The target is a VirD4 component of the type IV secretory pathway from Bacillota, possibly a single domain of the protein.

Target sequence: MKYNPLAYIRSEKDILKLVNALILNTKGEGEKSSKDFWVKAERLYYCALIGYIWYEAPEEERNFITLLDLINASEAREDDEEYQSPVDILFQQLEEKDPDHFAVKQYRKFKMAAGVICSK

Its site is a mostly helical surface that mixes hydrophobic and acidic side chains, and the binder is a nanobody.

Starting nanobody: QVQLVETGGGLVQAGGSLRLSCAASGRTFSLYSMAWFRQAPGTEREFVALISRSGRTKYADSVKGRFVISRDNDKNMAYLQMNSLKSEDTAIYYCGASTPRYIPLLLFEEVYSYWGQGTQVTVSS

A model of the two together, with the target as the first chain:
């Protein structure tokens, strides 16, 4: 059987543990100067995506392939500040259905943090 | 990396049927999710139907129960069987291919990296 860390999530606390492990495994050790700000934004981002998958995806799609699909569909367009990615739209649809959804709250915080980092 | 060619369009009376084919050239057809989108003049390209690489399907509400999407990985083909056609089905139909598996993403034209040139379907009343 293929390894699937999302299959072991039983609570939102488990999502936080998984995200922290992912961030630790992907970080270079030389980038300390903006660590707190970017790490917090990145944590919110992964919590939002993994939370979305855990709550909203059918069991056969609760896996890292789905996470990679969402990450790849999240790219911003440099030439259009008003561009909304497919992922932005999926989260807007979820917010309309359930504004207090765990993933929606993480994504909203991410967009606020990302806007502060990239504001000009 | 993959080229797509749609065939099977044409003129048909309302209530009739038509079958569109999408021939893919190149390797690894089985790794792509396939979809049909359509576009009438003055409108945006709209989702019609998809079939994931694993064979799962989804349809736009406007075509549910009338259209059937299928694929044949041995022949590198995707098909759209269109039954009970209505005048509002008149459009250019485009076949698209994409690597994502997660079906809600496949509803967005932006996730499709490869497109055919389209085939015209005209439904007369």
């Amino acid at each position: 059987m293929k390894y699937n860390p999302l299959a072991y999530i039983r609570s939102e606390k488990d999502i936080l543990k998984l995200v922290n492990a992912l961030i630790l495994n992907t970080k270079g050790e030389g980038e300390k100067s903006s660590k707190d700000f970017w790490v917090k934004a990145e944590r919110l981002y992964y919590c939002a995506l993994i939370g979305y998958i855990w709550y909203e995806a059918p069991e056969e799609e609760r896996n890292f392939i789905t996470l990679l699909d969402l990450i790849n569909a999240s790219e911003a367009r440099e030439d259009d500040e008003e561009y909304q990615s497919p992922v932005d739209i999926l989260f807007q649809q979820l917010e309309e259905k359930d504004p207090d959804h765990f993933a929606v709250k993480q994504y909203r915080k991410f967009k606020m943090a990302a806007g502060v980092i990239c504001s000009k | 990396q993959v080229q797509l060619v749609e065939t099977g369009g044409g003129l048909v009376q309302a209530g009739g049927s038509l079958r569109l084919s999408c021939a893919a050239s190149g390797r690894t057809f089985s790794l792509y999710s396939m979809a049909w989108f359509r576009q009438a003049p003055g409108t945006e390209r709209e989702f019609v139907a998809l079939i994931s690489r694993s064979g799962r399907t989804k349809y736009a509400d406007s075509v549910k129960g009338r259209f059937v999407i299928s694929r044949d990985n041995d022949k590198n083909m995707a098909y759209l069987q269109m039954n009970s056609l209505k005048s509002e089905d008149t459009a250019i139909y485009y076949c698209g291919a994409s690597t994502p598996r997660y079906i809600p993403l496949l509803l967005f034209e932006e996730v499709y990296s490869y497109w055919g040139q389209g085939t015209q379907v005209t439904v007369s009343s």

Residues are numbered sequentially along each chain, without an antibody numbering scheme. The target's helices present Y52, I65, T66, D69, L70, A73, P86, I89 and L90, and its loops add A57, E60, E61 and Y83. The nanobody meets them through P100, R101, Y102, L105 and F108 in CDR3, and R56 in CDR2.

Every structure and binding outcome here comes from computation, not from experiment. Each trial makes a mutation in the template, the best nanobody so far, and is compared with it.

Trial 1. What does F108->W, a larger aromatic side chain in CDR3, do to the design?

Prediction: It comes out far behind. The binder's F108 rests on a hydrophobic patch formed by the target's P86, I89 and L90, but with tryptophan the nanobody cannot be placed reliably. The double ring may be too bulky for this spot. The template keeps F108.

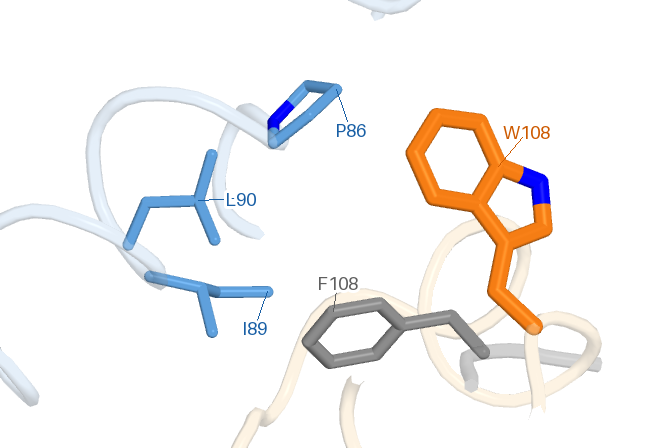
F108->W is shown with the old side chain in gray, the new one in orange and target residues P86, I89 and L90 in blue. Only one of the repeated predictions is pictured each time, with dashes for its possible hydrogen bonds; only those that persist from model to model count as bonds in the text.

Trial 2. How does Y102->I, which trades a CDR3 ring for a branched aliphatic group, fare?

Prediction: Isoleucine falls far behind the template. The binder's Y102 lies against the target's Y52, A57, E61, T66 and L70, and its backbone hydrogen-bonds to the target's D69. The variant has no dependable pose, which suggests that hydrophobicity alone cannot replace the ring's reach and flat shape.

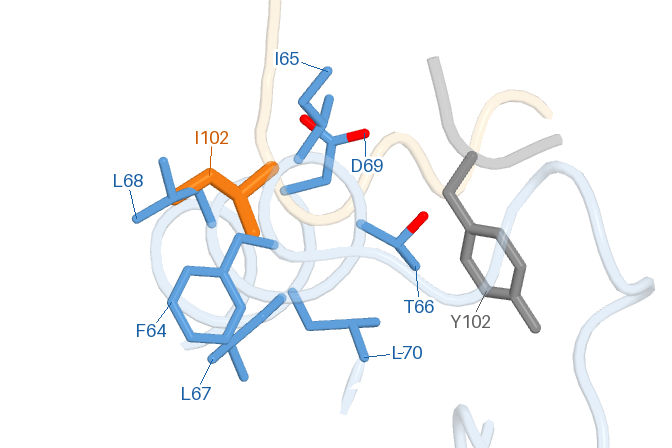
Y102->I is laid onto the template's pose beside target residues F64 through L70.

Trial 3. What if Y102->K puts a positive charge at that position?

Prediction: This mutation also lands far behind. Lysine could in principle pair with the target's nearby E61 or D69, yet no convincing complex emerges. A thin, flexible chain probably cannot cover the surface that tyrosine does.

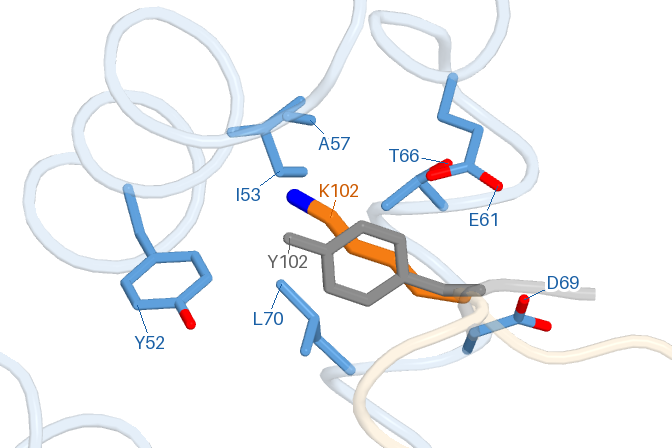
Y102->K is overlaid on the template's pose, with target residues including Y52, E61 and D69.

Trial 4. Where does Y102->S, with a small hydroxyl-bearing side chain, leave the nanobody?

Prediction: It comes out behind, though by less than the previous two. Serine is too short to span tyrosine's contacts, and the binding geometry is again uncertain. The contacts do not explain the milder loss.

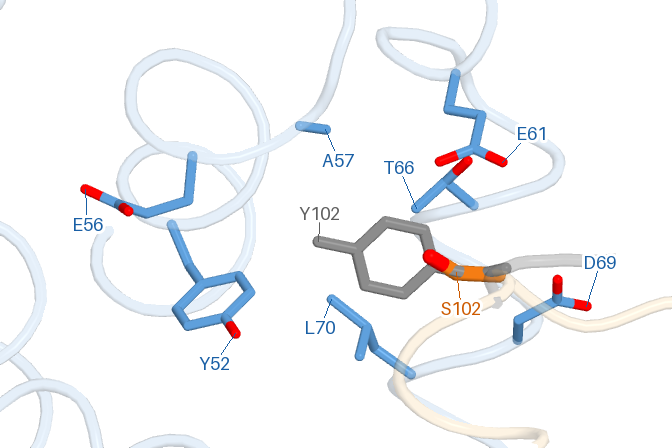
Y102->S is placed on the template's pose near target residues Y52, A57, T66 and L70.

Trial 5. And Y102->W, which keeps the position aromatic?

Prediction: Tryptophan finishes far behind, with no trustworthy placement on the target. Since aliphatic, charged, small and larger aromatic replacements all lose, the surface around the target's Y52, T66 and L70 seems to suit tyrosine's particular size and shape. Y102 stays in the template.

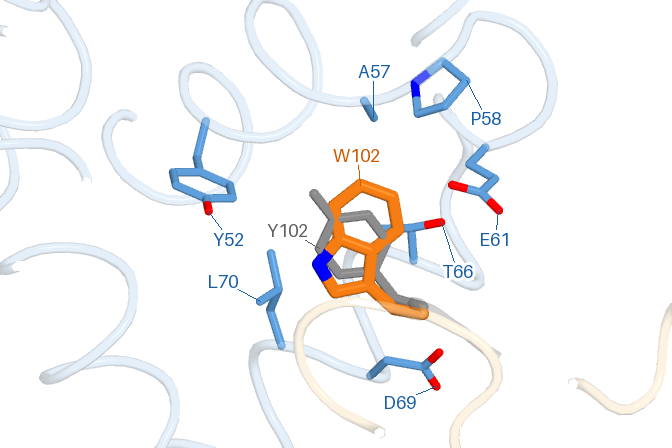
Y102->W appears among target residues including Y52, A57, P58 and L70.

Trial 6. What follows when E110->N replaces a CDR3 acid with a shorter, neutral amide?

Prediction: The variant comes out ahead. The binder's E110 only grazes the target's Y83 and P86, whereas N110 hydrogen-bonds to Y83 and settles against P86. An amide can both donate and accept hydrogen bonds, and it costs less than a carboxylate to remove from water, which may suit the edge of a hydrophobic patch. N110 joins the template.

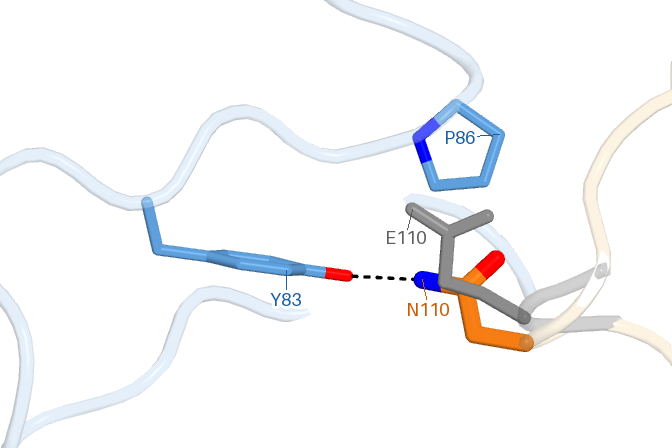
E110->N is shown beside target residues Y83 and P86.

Trial 7. On this template, what is the effect of F108->V, a smaller hydrophobic residue?

Prediction: The design drops far behind. Valine still touches the target's P86 and I89 but no longer reaches L90. The nanobody also shifts: its R101 leaves the target's I65, its Y102 leaves the target's L70, and its N110 loses the hydrogen bond to the target's Y83. Together with trial 1, this suggests that phenylalanine is the size needed to seat the whole loop, and the template retains it.

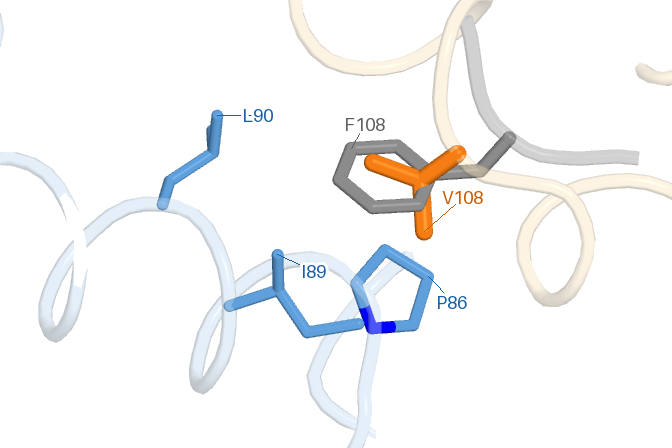
F108->V faces target residues P86, I89 and L90.

Trial 8. How does P100->R, a long cationic side chain in place of a CDR3 proline, compare?

Prediction: It comes out far behind the template. The binder's P100 leans on the target's D69. Arginine preserves that contact, touches the target's N72 and hydrogen-bonds to its backbone, so the contacts do not account for the loss. Confining a long, charged side chain may cost more than the added interactions return.

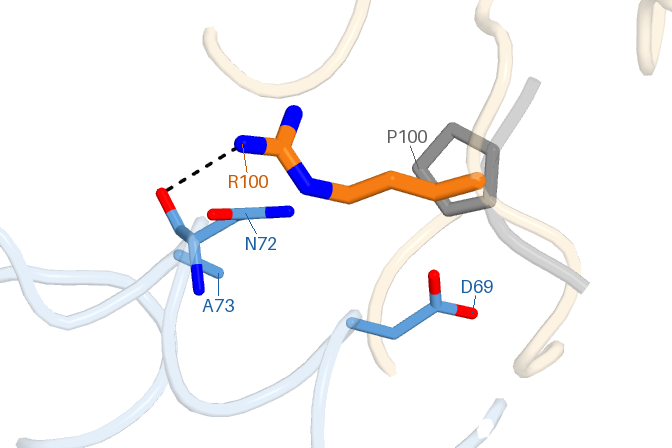
P100->R is drawn with target residues D69, N72 and A73.

Trial 9. One position along, what does R101->T do?

Prediction: Threonine puts the design far behind. The binder's R101 lies against the target's I65 and uses its backbone to hydrogen-bond to the target's D69. T101 also hydrogen-bonds to D69, but the I65 contact is gone. Arginine's long hydrocarbon stem probably provides packing that a short side chain cannot, so charge need not be its only contribution.

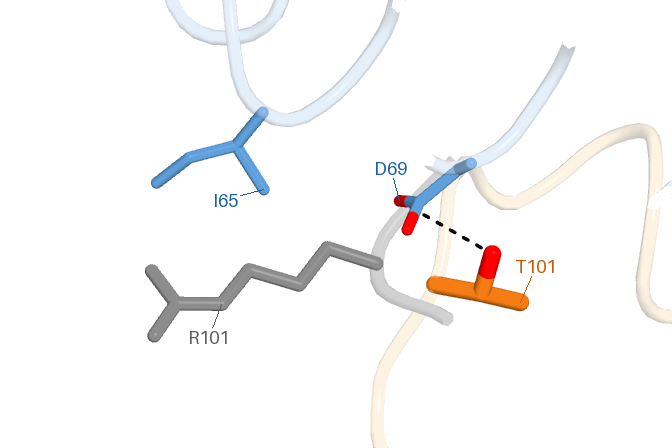
R101->T is seen next to target residues I65 and D69.

Trial 10. What happens when L105->R brings a positive charge to the middle of CDR3?

Prediction: The mutation comes out far behind. The binder's L105 nestles among the target's D69, L70, A73 and L90, while the arginine variant finds no well-defined position. Despite the acidic D69, these surroundings are mostly nonpolar and are likely a poor home for a large charged group.

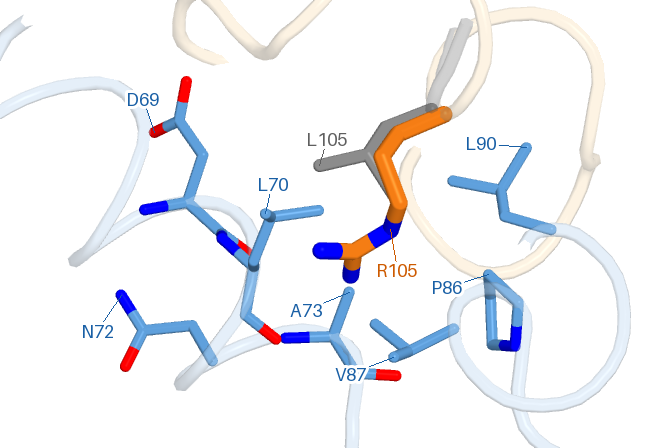
L105->R is laid onto the template's pose among target residues including D69, L70, A73 and L90.

Trial 11. What about L105->Y, an uncharged aromatic residue?

Prediction: Tyrosine, too, ends up far behind. No reliable complex is modelled, so its contacts cannot be compared with leucine's. The rigid ring and polar tip may fit badly in the space between the target's L70, A73 and L90.

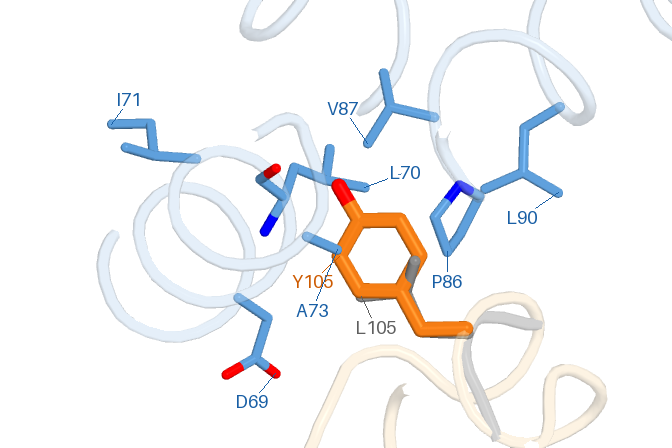
L105->Y is superimposed on the template's pose near target residues L70, A73, V87 and L90.

Trial 12. How does the design respond to L105->D, close to leucine in size but acidic?

Prediction: It falls far behind, and its placement is unresolved. Aspartate would bring a negative charge near the target's D69 while giving up hydrophobic packing. All three replacements point toward a need for a nonpolar side chain of moderate size, and the template keeps L105.

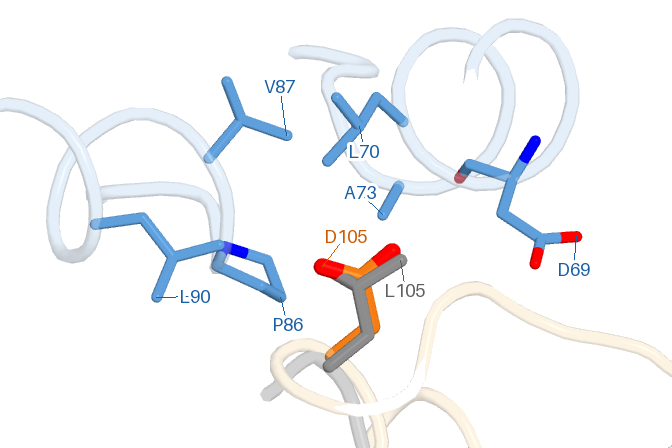
L105->D is set on the template's pose with target residues including D69, L70, A73 and L90.

Trial 13. What comes of P104->V, which exchanges another CDR3 proline for a small branched residue?

Prediction: Valine moves the design ahead. The binder's P104 scarcely reaches the target's L90, whereas V104 packs against it. The neighbouring binder residue I103 also gains a backbone hydrogen bond to the target's E61. Better hydrophobic contact and a backbone freed from proline's ring may both contribute. The template now carries V104 and N110.

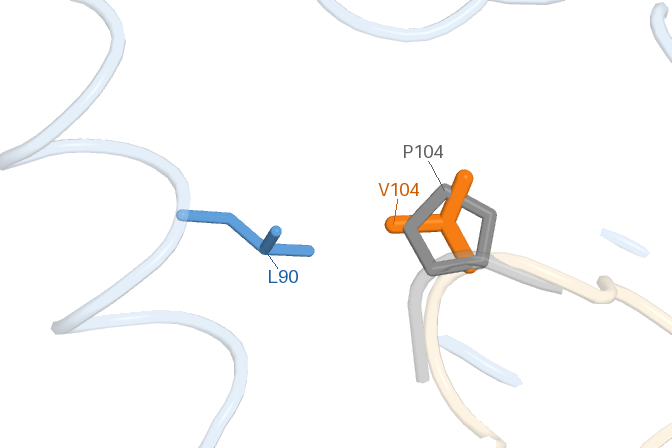
P104->V is shown alongside target residue L90.

Trial 14. At the same position, where does V104->R stand?

Prediction: It stands far behind the new template. Valine's contact with the target's L90 gives way to a complex too uncertain to interpret. A leucine offers no partner for arginine's charge, and both proline and valine do better here, so a compact nonpolar residue appears preferable. V104 remains.

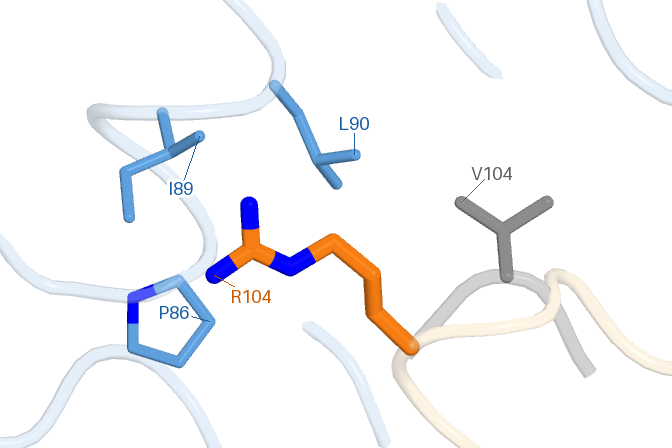
V104->R appears with target residues P86, I89 and L90.

Trial 15. With V104 in place, what does N110->E, a return to the starting residue, do?

Prediction: The reversal comes out far behind. The binder's N110 hydrogen-bonds to the target's Y83 and touches P86, but glutamate holds no consistent contact. The nanobody shifts, and its V111 also loses contact with the target's P86. Asparagine is thus favored over glutamate with either proline or valine at binder position 104, and it stays.

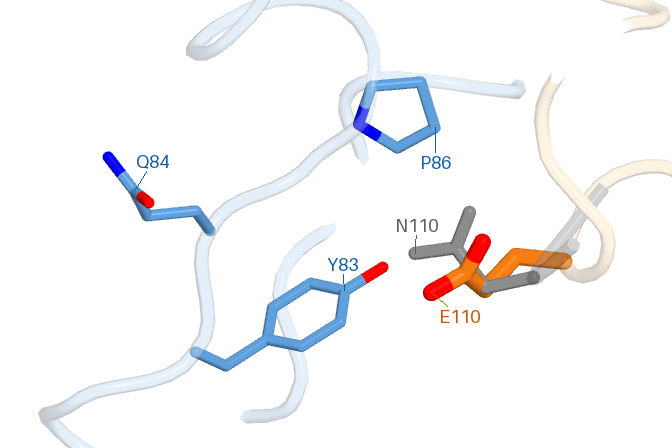
N110->E is drawn beside target residues Y83, Q84 and P86.

Trial 16. In CDR2, how does R56->Y, from a charged to an aromatic side chain, turn out?

Prediction: The two designs come out about level. In the template, the binder's R56 forms a salt bridge with the target's E61, while Y56 makes no lasting contact with the target. The bridge apparently adds little, as is common for ion pairs that compete with water. The template is unchanged.

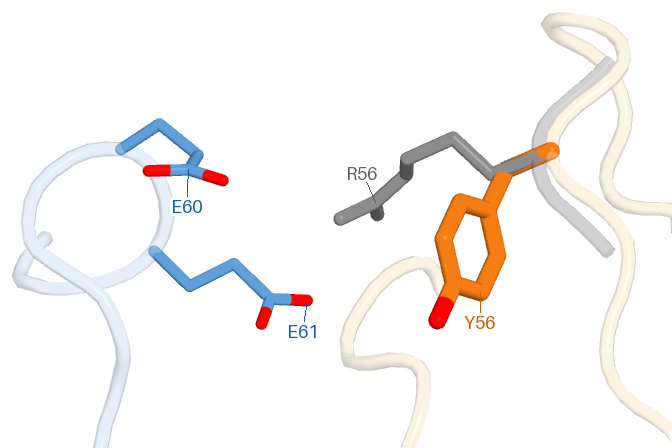
R56->Y is shown near target residues E60 and E61.

Trial 17. What is the result of P100->I, a branched hydrophobic residue early in CDR3?

Prediction: Isoleucine comes out ahead and enters the template. Like proline, it rests against the target's D69. The salt bridge between the binder's R56 and the target's E61 disappears, a loss that trial 16 suggests is affordable. The contacts do not explain the gain. Isoleucine may fit more snugly or relax the backbone, although the arginine result shows that removing proline is not sufficient.

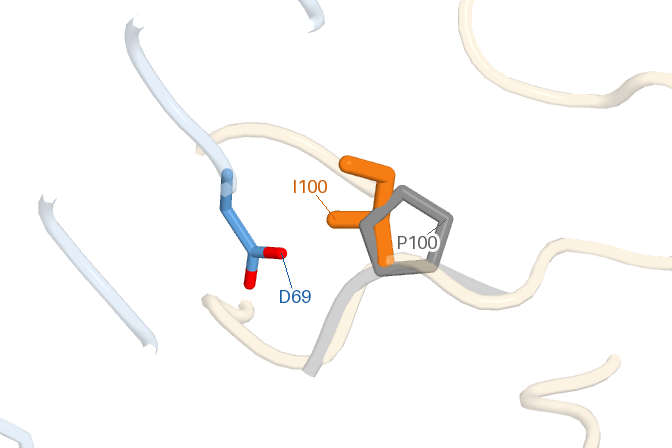
P100->I is seen against target residue D69.

The best design overall combines E110->N, P104->V and P100->I. It comes out far ahead of the starting nanobody in the prediction, with a confidently modelled interface.

Final nanobody: QVQLVETGGGLVQAGGSLRLSCAASGRTFSLYSMAWFRQAPGTEREFVALISRSGRTKYADSVKGRFVISRDNDKNMAYLQMNSLKSEDTAIYYCGASTIRYIVLLLFENVYSYWGQGTQVTVSS

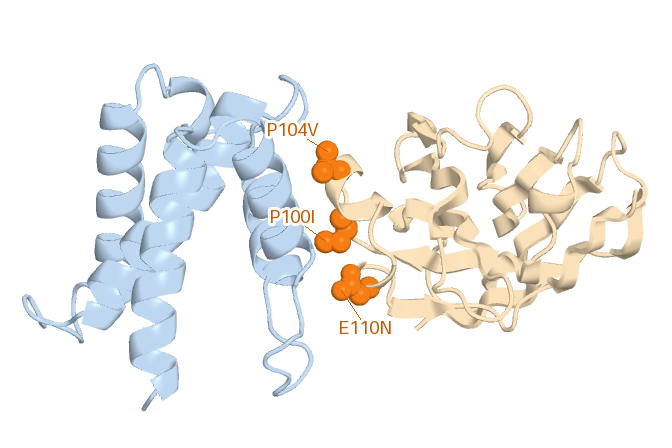
The whole final complex shows the target in pale blue, the binder in pale orange and the side chains that differ from the start as orange spheres.

Against this target, the predictions favor an interface carried by CDR3, with side chains closely matched in size to the surface. The binder's Y102 spans the target's Y52, A57, E61, T66, D69 and L70, its L105 sits by the target's L70 and A73, and its F108 covers the target's P86, I89 and L90. Every replacement tried at these three positions loses ground. A long side chain at binder position 101 reaches the target's I65, while the backbone of binder residues 101 to 103 hydrogen-bonds to the target's D69 and E61.

Around that core, the predictions favor branched hydrophobic residues at binder positions 100 and 104, and a neutral amide at 110 that can hydrogen-bond to the target's Y83. They disfavor enlarging or shrinking the aromatic residues, putting a ring at 105, shortening 101, and all the charges tried at binder positions 100, 102, 104, 105 and 110. Although the site carries several acids, predicted binding appears to depend more on fitted packing and hydrogen bonds than on salt bridges.